The target is bacterial dihydrofolate reductase: MKIILIAAMAKNRVIGRDNAIPWHIPGEQQRFKAITMGHTLIMGRKTFESIGRALPGRKTIIISRNIEYQAKGCLTATSLTEALALCPKEATIFIAGGGEIYRQALEMAEAIYLTVLDREVDGEVLFPEFDPEQLRKISAERVNGPEAYTFSVYQR

The starting design is an 89-residue helical minibinder: QIEKKMKYYSKKIKKMRKAKSKKEKEKKAKELLTEIVLGLLKLEDLKDKIKIIKFVIEKIPKDFPSLKYRASQLLRVYLEDYAEEKKKQ

Co-folded model of the target and the binder:
Amino acid sequence: MKIILIAAMAKNRVIGRDNAIPWHIPGEQQRFKAITMGHTLIMGRKTFESIGRALPGRKTIIISRNIEYQAKGCLTATSLTEALALCPKEATIFIAGGGEIYRQALEMAEAIYLTVLDREVDGEVLFPEFDPEQLRKISAERVNGPEAYTFSVYQR
Amino acid sequence: QIEKKMKYYSKKIKKMRKAKSKKEKEKKAKELLTEIVLGLLKLEDLKDKIKIIKFVIEKIPKDFPSLKYRASQLLRVYLEDYAEEKKKQ
């Protein structure tokens, strides 16, 4: 079982707000698709509902404290522990947010795939801090454009 | 032994049946689900997981439909994983 956090954040670590992500990153959806295709996604209910549908070609597990929560084309769980029990032993698992799910999964993750914008954004939800010496940056790709960012891979 | 685990879960389900309110039933269902999930994660053998979860599903009372749904979801996934393992042999 291989656990990877995948996230996009502002320079000040903001990953979103309850009602919207206040930015658009050109090409990020294509990169996210390319990385996660054929694998498992675990995400919180709010993150899933902002996407609005099950993403094709990926096994999606949605975490909600509501034991009655269901979503078409997805598996549902009441905790990260229950979500992991729904994963095959040799699965590659991408944790796609929100902030609480990232915090819970950080210690068990072997990698972080992280897009960082060049700017600060107002918001109350933050990506958890991690020690970049314990999770080594093994690559970085700078992307210039209307919304400049750096895509980095950190690995234990 | 899986029979020891099945006996343990049977006793827990019996206590859960004493819950009367919807709120109390949901609390007991989540607590038992957590125990079952933790127990399943400690097992390596898919056949043992399948045997335990089938036993649990049969014992869950009708007035706990959300717990039965979650347990059935686990069973479906484990059956799919077991079938995939047999294809690789």

The binder lays helices 2 and 4 across a target surface made of a loop around Ile67, a strand carrying Leu75 and Thr76, and a short helix that includes Thr81, Glu82, Ala85 and Leu86 and leads toward Pro88. All structures and binding outcomes here are computed, not measured in the lab. Each step alters the working design, meaning the best one so far, and is compared with it.

Q: Binder Leu38, in helix 2, only grazes target Thr81. What does Leu38Lys do?

A: Predicted affinity is higher, and Lys38 enters the working design. The lysine also only grazes Thr81, but nearby binder Leu41 now rests against target Thr81 and Leu84. The benefit may therefore come from a small change in how the helix sits.

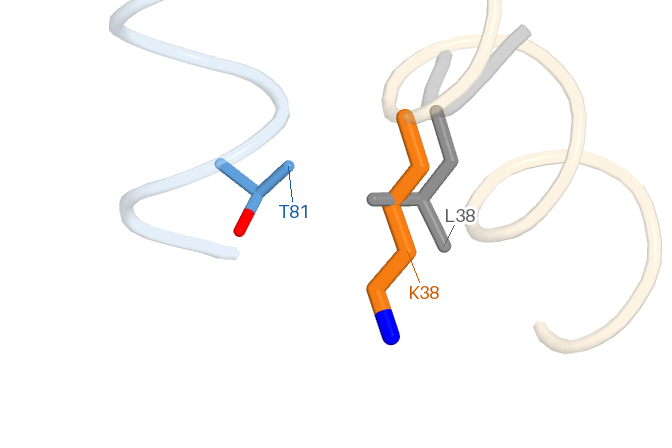
Leu38Lys beside target Thr81, with the old side chain in gray, the new one in orange and the target in blue. Dashes in these pictures mark polar contacts in a single prediction; the text goes by what most predictions agree on, which may be fewer bonds.

Q: Binder Thr34, one turn earlier, has no lasting contact with the target. How does Thr34Glu fare?

A: It is predicted to strengthen binding and is kept. Glu34 hydrogen-bonds to target Ser79 and Thr81 and lies against the latter. The longer side chain probably reaches hydroxyl groups that threonine could not, and its carboxylate is a good acceptor for them.

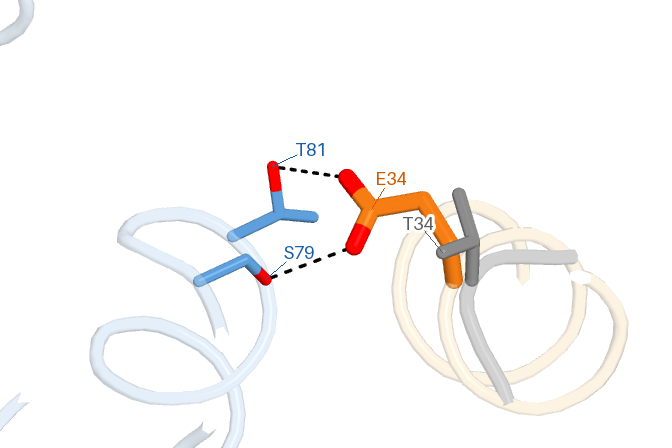
Thr34Glu with target Ser79 and Thr81.

Q: Binder Val77, in helix 4, sits against target Leu75 and Leu86. What happens with Val77Phe?

A: The design ranks far lower, so valine stays. The ring touches target Leu86, Cys87 and Pro88 but gives up Leu75. A compact side chain seems to fit against both leucines, whereas a bulky one is pushed toward the loop.

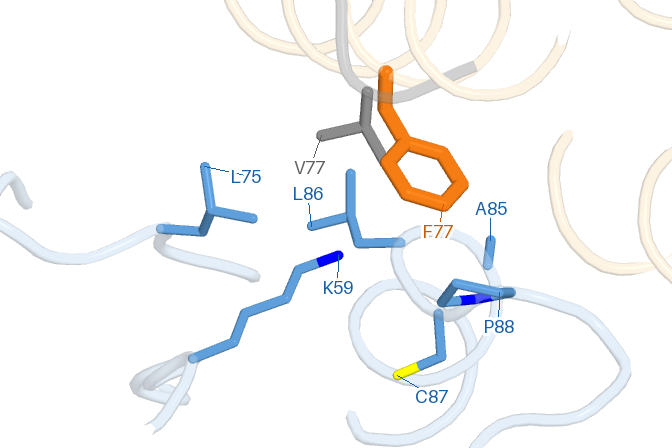
Val77Phe with target residues including Leu75, Leu86, Cys87 and Pro88.

Q: Binder Tyr69, in helix 4, leans on target Gln70. What comes of Tyr69Arg?

A: Predicted affinity is about the same, and tyrosine is retained. Arginine makes only glancing contact with target Glu68 and Gln70, which suggests that the ring's packing contributes little.

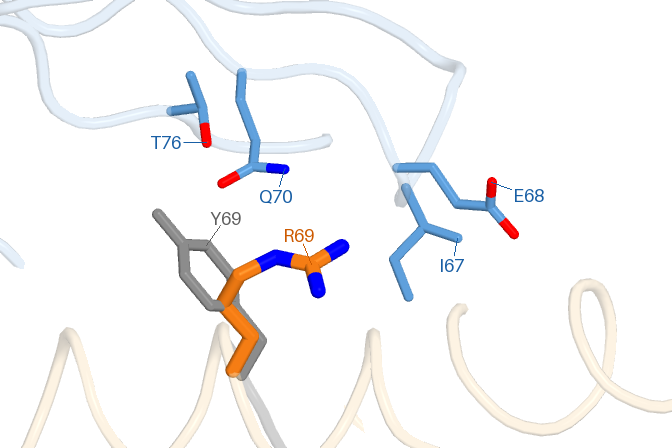
Tyr69Arg with target Ile67, Glu68, Gln70 and Thr76.

Q: Binder Asp81, late in helix 4, touches target Pro88. What is the effect of Asp81Phe?

A: The ranking is essentially unchanged, and the substitution is set aside. Phenylalanine covers target Leu86, Cys87 and Pro88, while a distant salt bridge between binder Lys22 and target Glu68 disappears. The wider nonpolar contact brings no evident net gain.

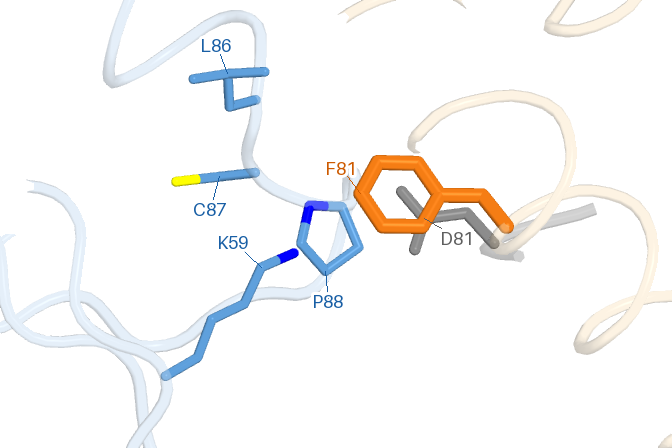
Asp81Phe with target Lys59, Leu86, Cys87 and Pro88.

Q: Binder Lys20 lies in a loop and makes no consistent target contact. What does Lys20Arg do?

A: The two designs perform alike in silico, so lysine remains. Arginine does not engage the target either, and it preserves the positive charge, which probably explains the tie.

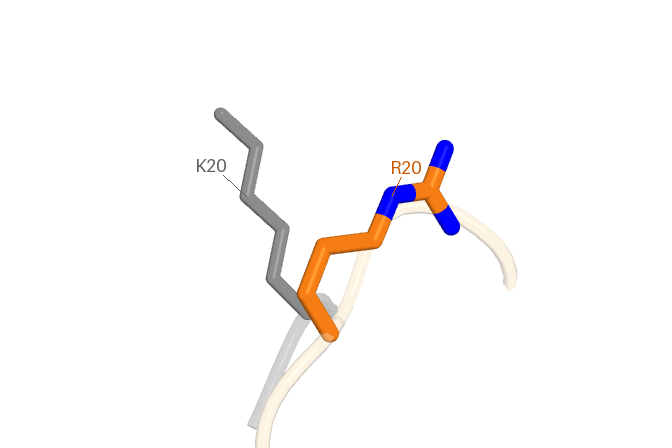
Lys20Arg, with no target residue near enough to draw.

Q: Binder Lys5 in helix 1 and Lys51 in helix 3 are off the interface, while Asp81 touches target Pro88. How do Lys5Leu, Lys51Glu and Asp81Phe fare together?

A: Predicted binding holds level, and none is adopted. Leu5 and Glu51 stay clear of the target. Phe81 again meets target Leu86, Cys87 and Pro88, and binder Lys22 again loses its salt bridge, much as with Asp81Phe alone.

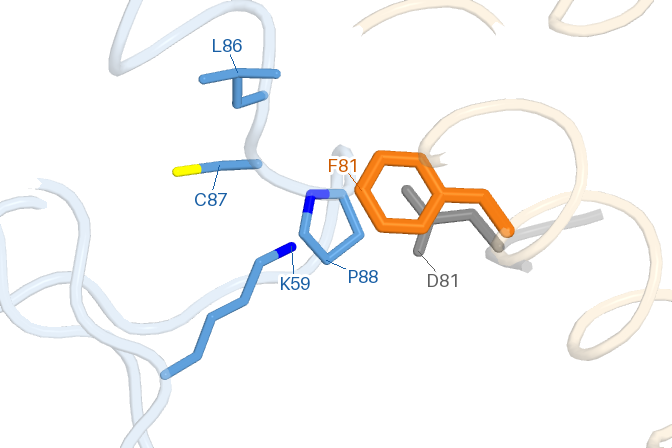
The Asp81Phe part of this step, with target Lys59, Leu86, Cys87 and Pro88.

Q: Binder Glu26, in helix 2, touches target Ile67 and sits near the like charge of target Glu68. What follows from Glu26Leu?

A: The design ranks about the same, and glutamate stays. Leucine removes the charge and contacts both Ile67 and Glu68. The repulsion may have been mild to begin with, perhaps screened by water.

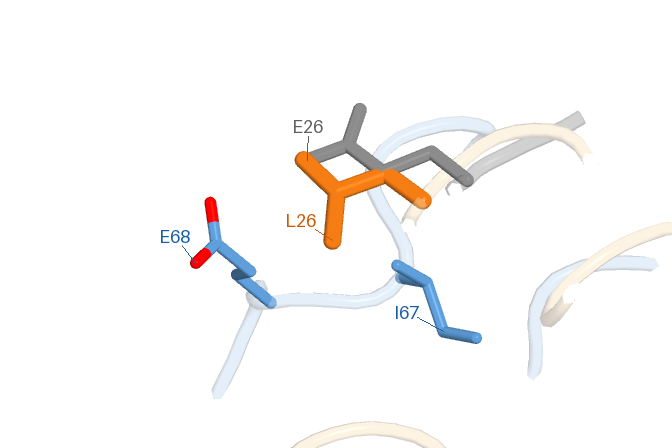
Glu26Leu with target Ile67 and Glu68.

Q: Binder Arg70, in helix 4, hydrogen-bonds to the target backbone at Ile67, Tyr69 and Thr76, and to the Thr76 side chain. Binder Tyr69 rests on target Gln70, and binder Lys14, in helix 1, is off the interface. What happens with Lys14Glu, Tyr69Arg and Arg70His combined?

A: Predicted affinity hardly moves, and the working design is unchanged. His70 bonds to the backbone of target Ile67 and Thr76, touches Ala77 and adds a hydrogen bond to Glu82. Binder Arg69 now bonds to the backbone of target Ile67 and Tyr69 and to Thr76, while Glu14 makes no contact. The pair appears to share the old arginine's role. Elsewhere, binder Val37 and Leu41 lose touch with target Ala85 and Leu84, respectively.

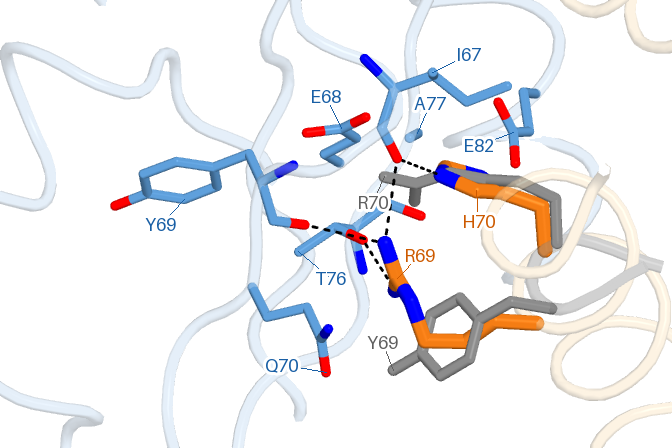
Arg70His and Tyr69Arg with target residues including Ile67, Tyr69, Thr76 and Glu82.

Q: Binder Leu33, in helix 2, lies against target Glu82. What does Leu33Asn do?

A: It is predicted to destabilize the complex and is dropped. Asparagine hydrogen-bonds to Glu82, but binder Glu34 loses its bond to target Thr81, and binder Lys22 and Glu26 lose contacts with the target loop. The new polar bond probably cannot repay the cost of shedding water and losing leucine's packing.

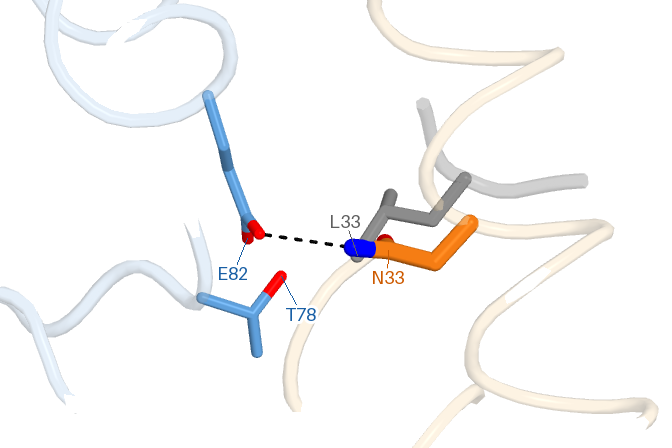
Leu33Asn with target Thr78 and Glu82.

Q: Binder Leu67, in helix 4, just brushes target Ile67. How does Leu67Val fare?

A: It underperforms in silico, so leucine is kept. Valine's contact is equally marginal, though binder Lys22 and Glu26 lose their contacts with target Glu68 and Ile67. Its own contacts do not explain the result. One possibility is that valine, shorter and less suited to helices, supports the binder's fold less well.

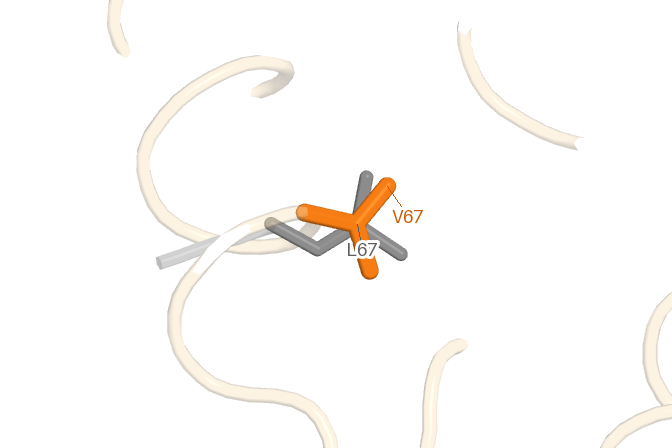
Leu67Val, with no target residue near enough to draw.

Q: Binder Val37, in helix 2, touches target Thr81, Glu82 and Ala85. Binder Arg70 bonds to the target loop and strand, and Asp81 meets target Pro88. What comes of Val37Ala, Arg70His and Asp81Phe together?

A: The combination ranks higher, and all three join the working design. Ala37 still touches target Thr81 and Glu82. His70 hydrogen-bonds to target Glu82 and the backbone of Ile67 and Thr76, and also contacts Ala77. Phe81 spans target Leu86 to Pro88.

Binder Lys30, Leu33 and Lys38 gain contacts with target Thr78, Ile67 and Thr81, respectively, while binder Gln73 loses target Leu86. Smaller side chains at 37 and 70 may let helix 2 settle closer, but no single substitution can be given the credit.

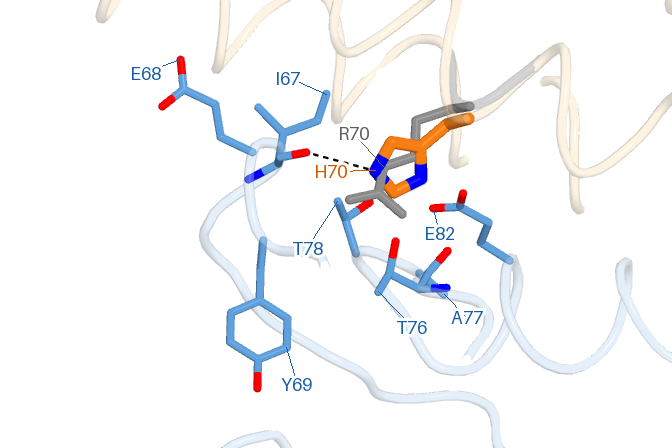
The Arg70His part of this step, with target residues including Ile67, Thr76, Ala77 and Glu82.

Q: Binder Glu26 still touches target Ile67 and lies near Glu68. What does Glu26Leu do in this setting?

A: Predicted binding is again about the same, and glutamate remains. Leucine contacts both target residues, while binder Leu33 loses Ile67. The neighboring negative charges seem to cost little in either background.

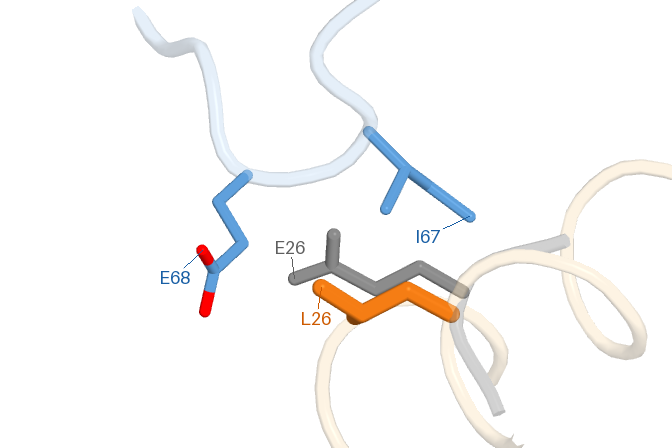
Glu26Leu beside target Ile67 and Glu68.

Q: Binder Lys30, in helix 2, hydrogen-bonds to the backbone of target Arg65 and lies along Ile67 and Thr78. What is the effect of Lys30Ala?

A: The ranking holds steady, and lysine stays. Alanine loses the hydrogen bond and scarcely reaches Ile67 or Thr78. Those contacts may be worth little overall, since pinning down a flexible lysine has its own cost.

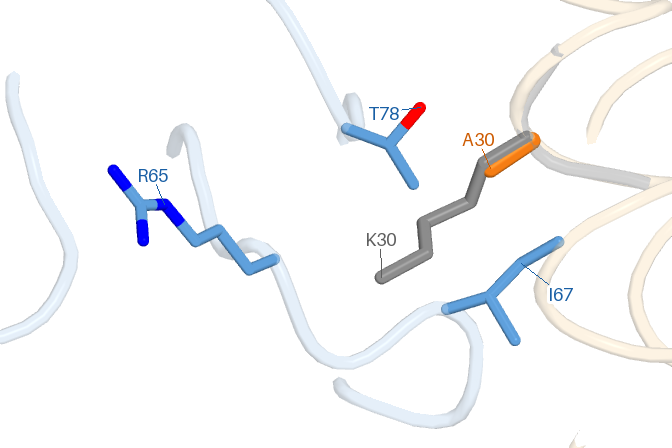
Lys30Ala with target Arg65, Ile67 and Thr78.

Q: Binder Ala37 sits against target Thr81 and Glu82. What happens with Ala37Phe?

A: Predicted affinity is far lower, and alanine is retained. The ring adds contact with target Ala85, but binder Leu33 loses target Ile67 and Glu82, and binder His70 loses its backbone bond to target Thr76. The bulky ring probably wedges the two surfaces apart.

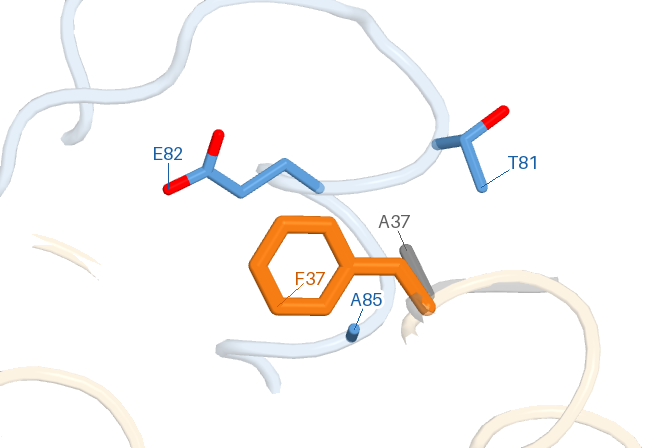
Ala37Phe with target Thr81, Glu82 and Ala85.

The best design overall carries Thr34Glu, Val37Ala, Leu38Lys, Arg70His and Asp81Phe. It ranks far higher than the start, and its interface is predicted with confidence.

Its sequence is: QIEKKMKYYSKKIKKMRKAKSKKEKEKKAKELLEEIAKGLLKLEDLKDKIKIIKFVIEKIPKDFPSLKYHASQLLRVYLEFYAEEKKKQ

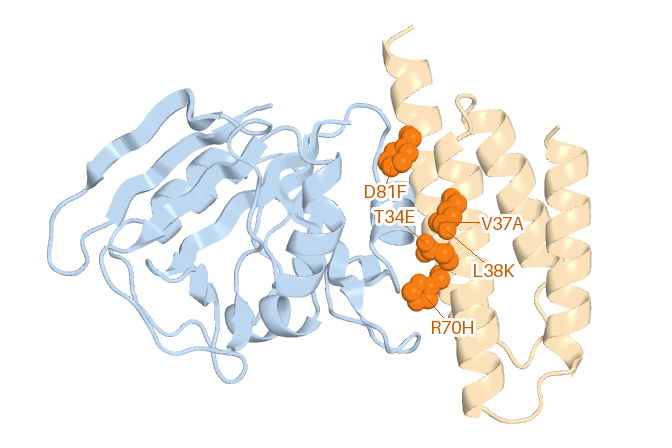
The final complex, with the target in pale blue, the binder in pale orange and the side chains that differ from the start as orange spheres.

Along binder helix 2, the predictions favor a close fit to the target's short helix. That means nonpolar leucines at 33 and 41, a glutamate at 34 to accept hydrogen bonds from target Ser79 and Thr81, a small side chain at 37, and lysine over leucine at 38.

On binder helix 4, they favor a compact nonpolar residue at 77 against target Leu75 and Leu86. The best model also has binder Leu74 on target Ala85 and Leu86, with binder His70, Gln73 and Tyr78 hydrogen-bonding to the target backbone, although 73, 74 and 78 are never varied. Binder His70 and Phe81 appear in an improved design only together with Ala37.

The substitutions tried at binder positions 26, 30 and 69 make little predicted difference. The changes to avoid, according to the predictions, are a bulky ring at 37 or 77, a short polar residue at 33, and valine in place of leucine at 67.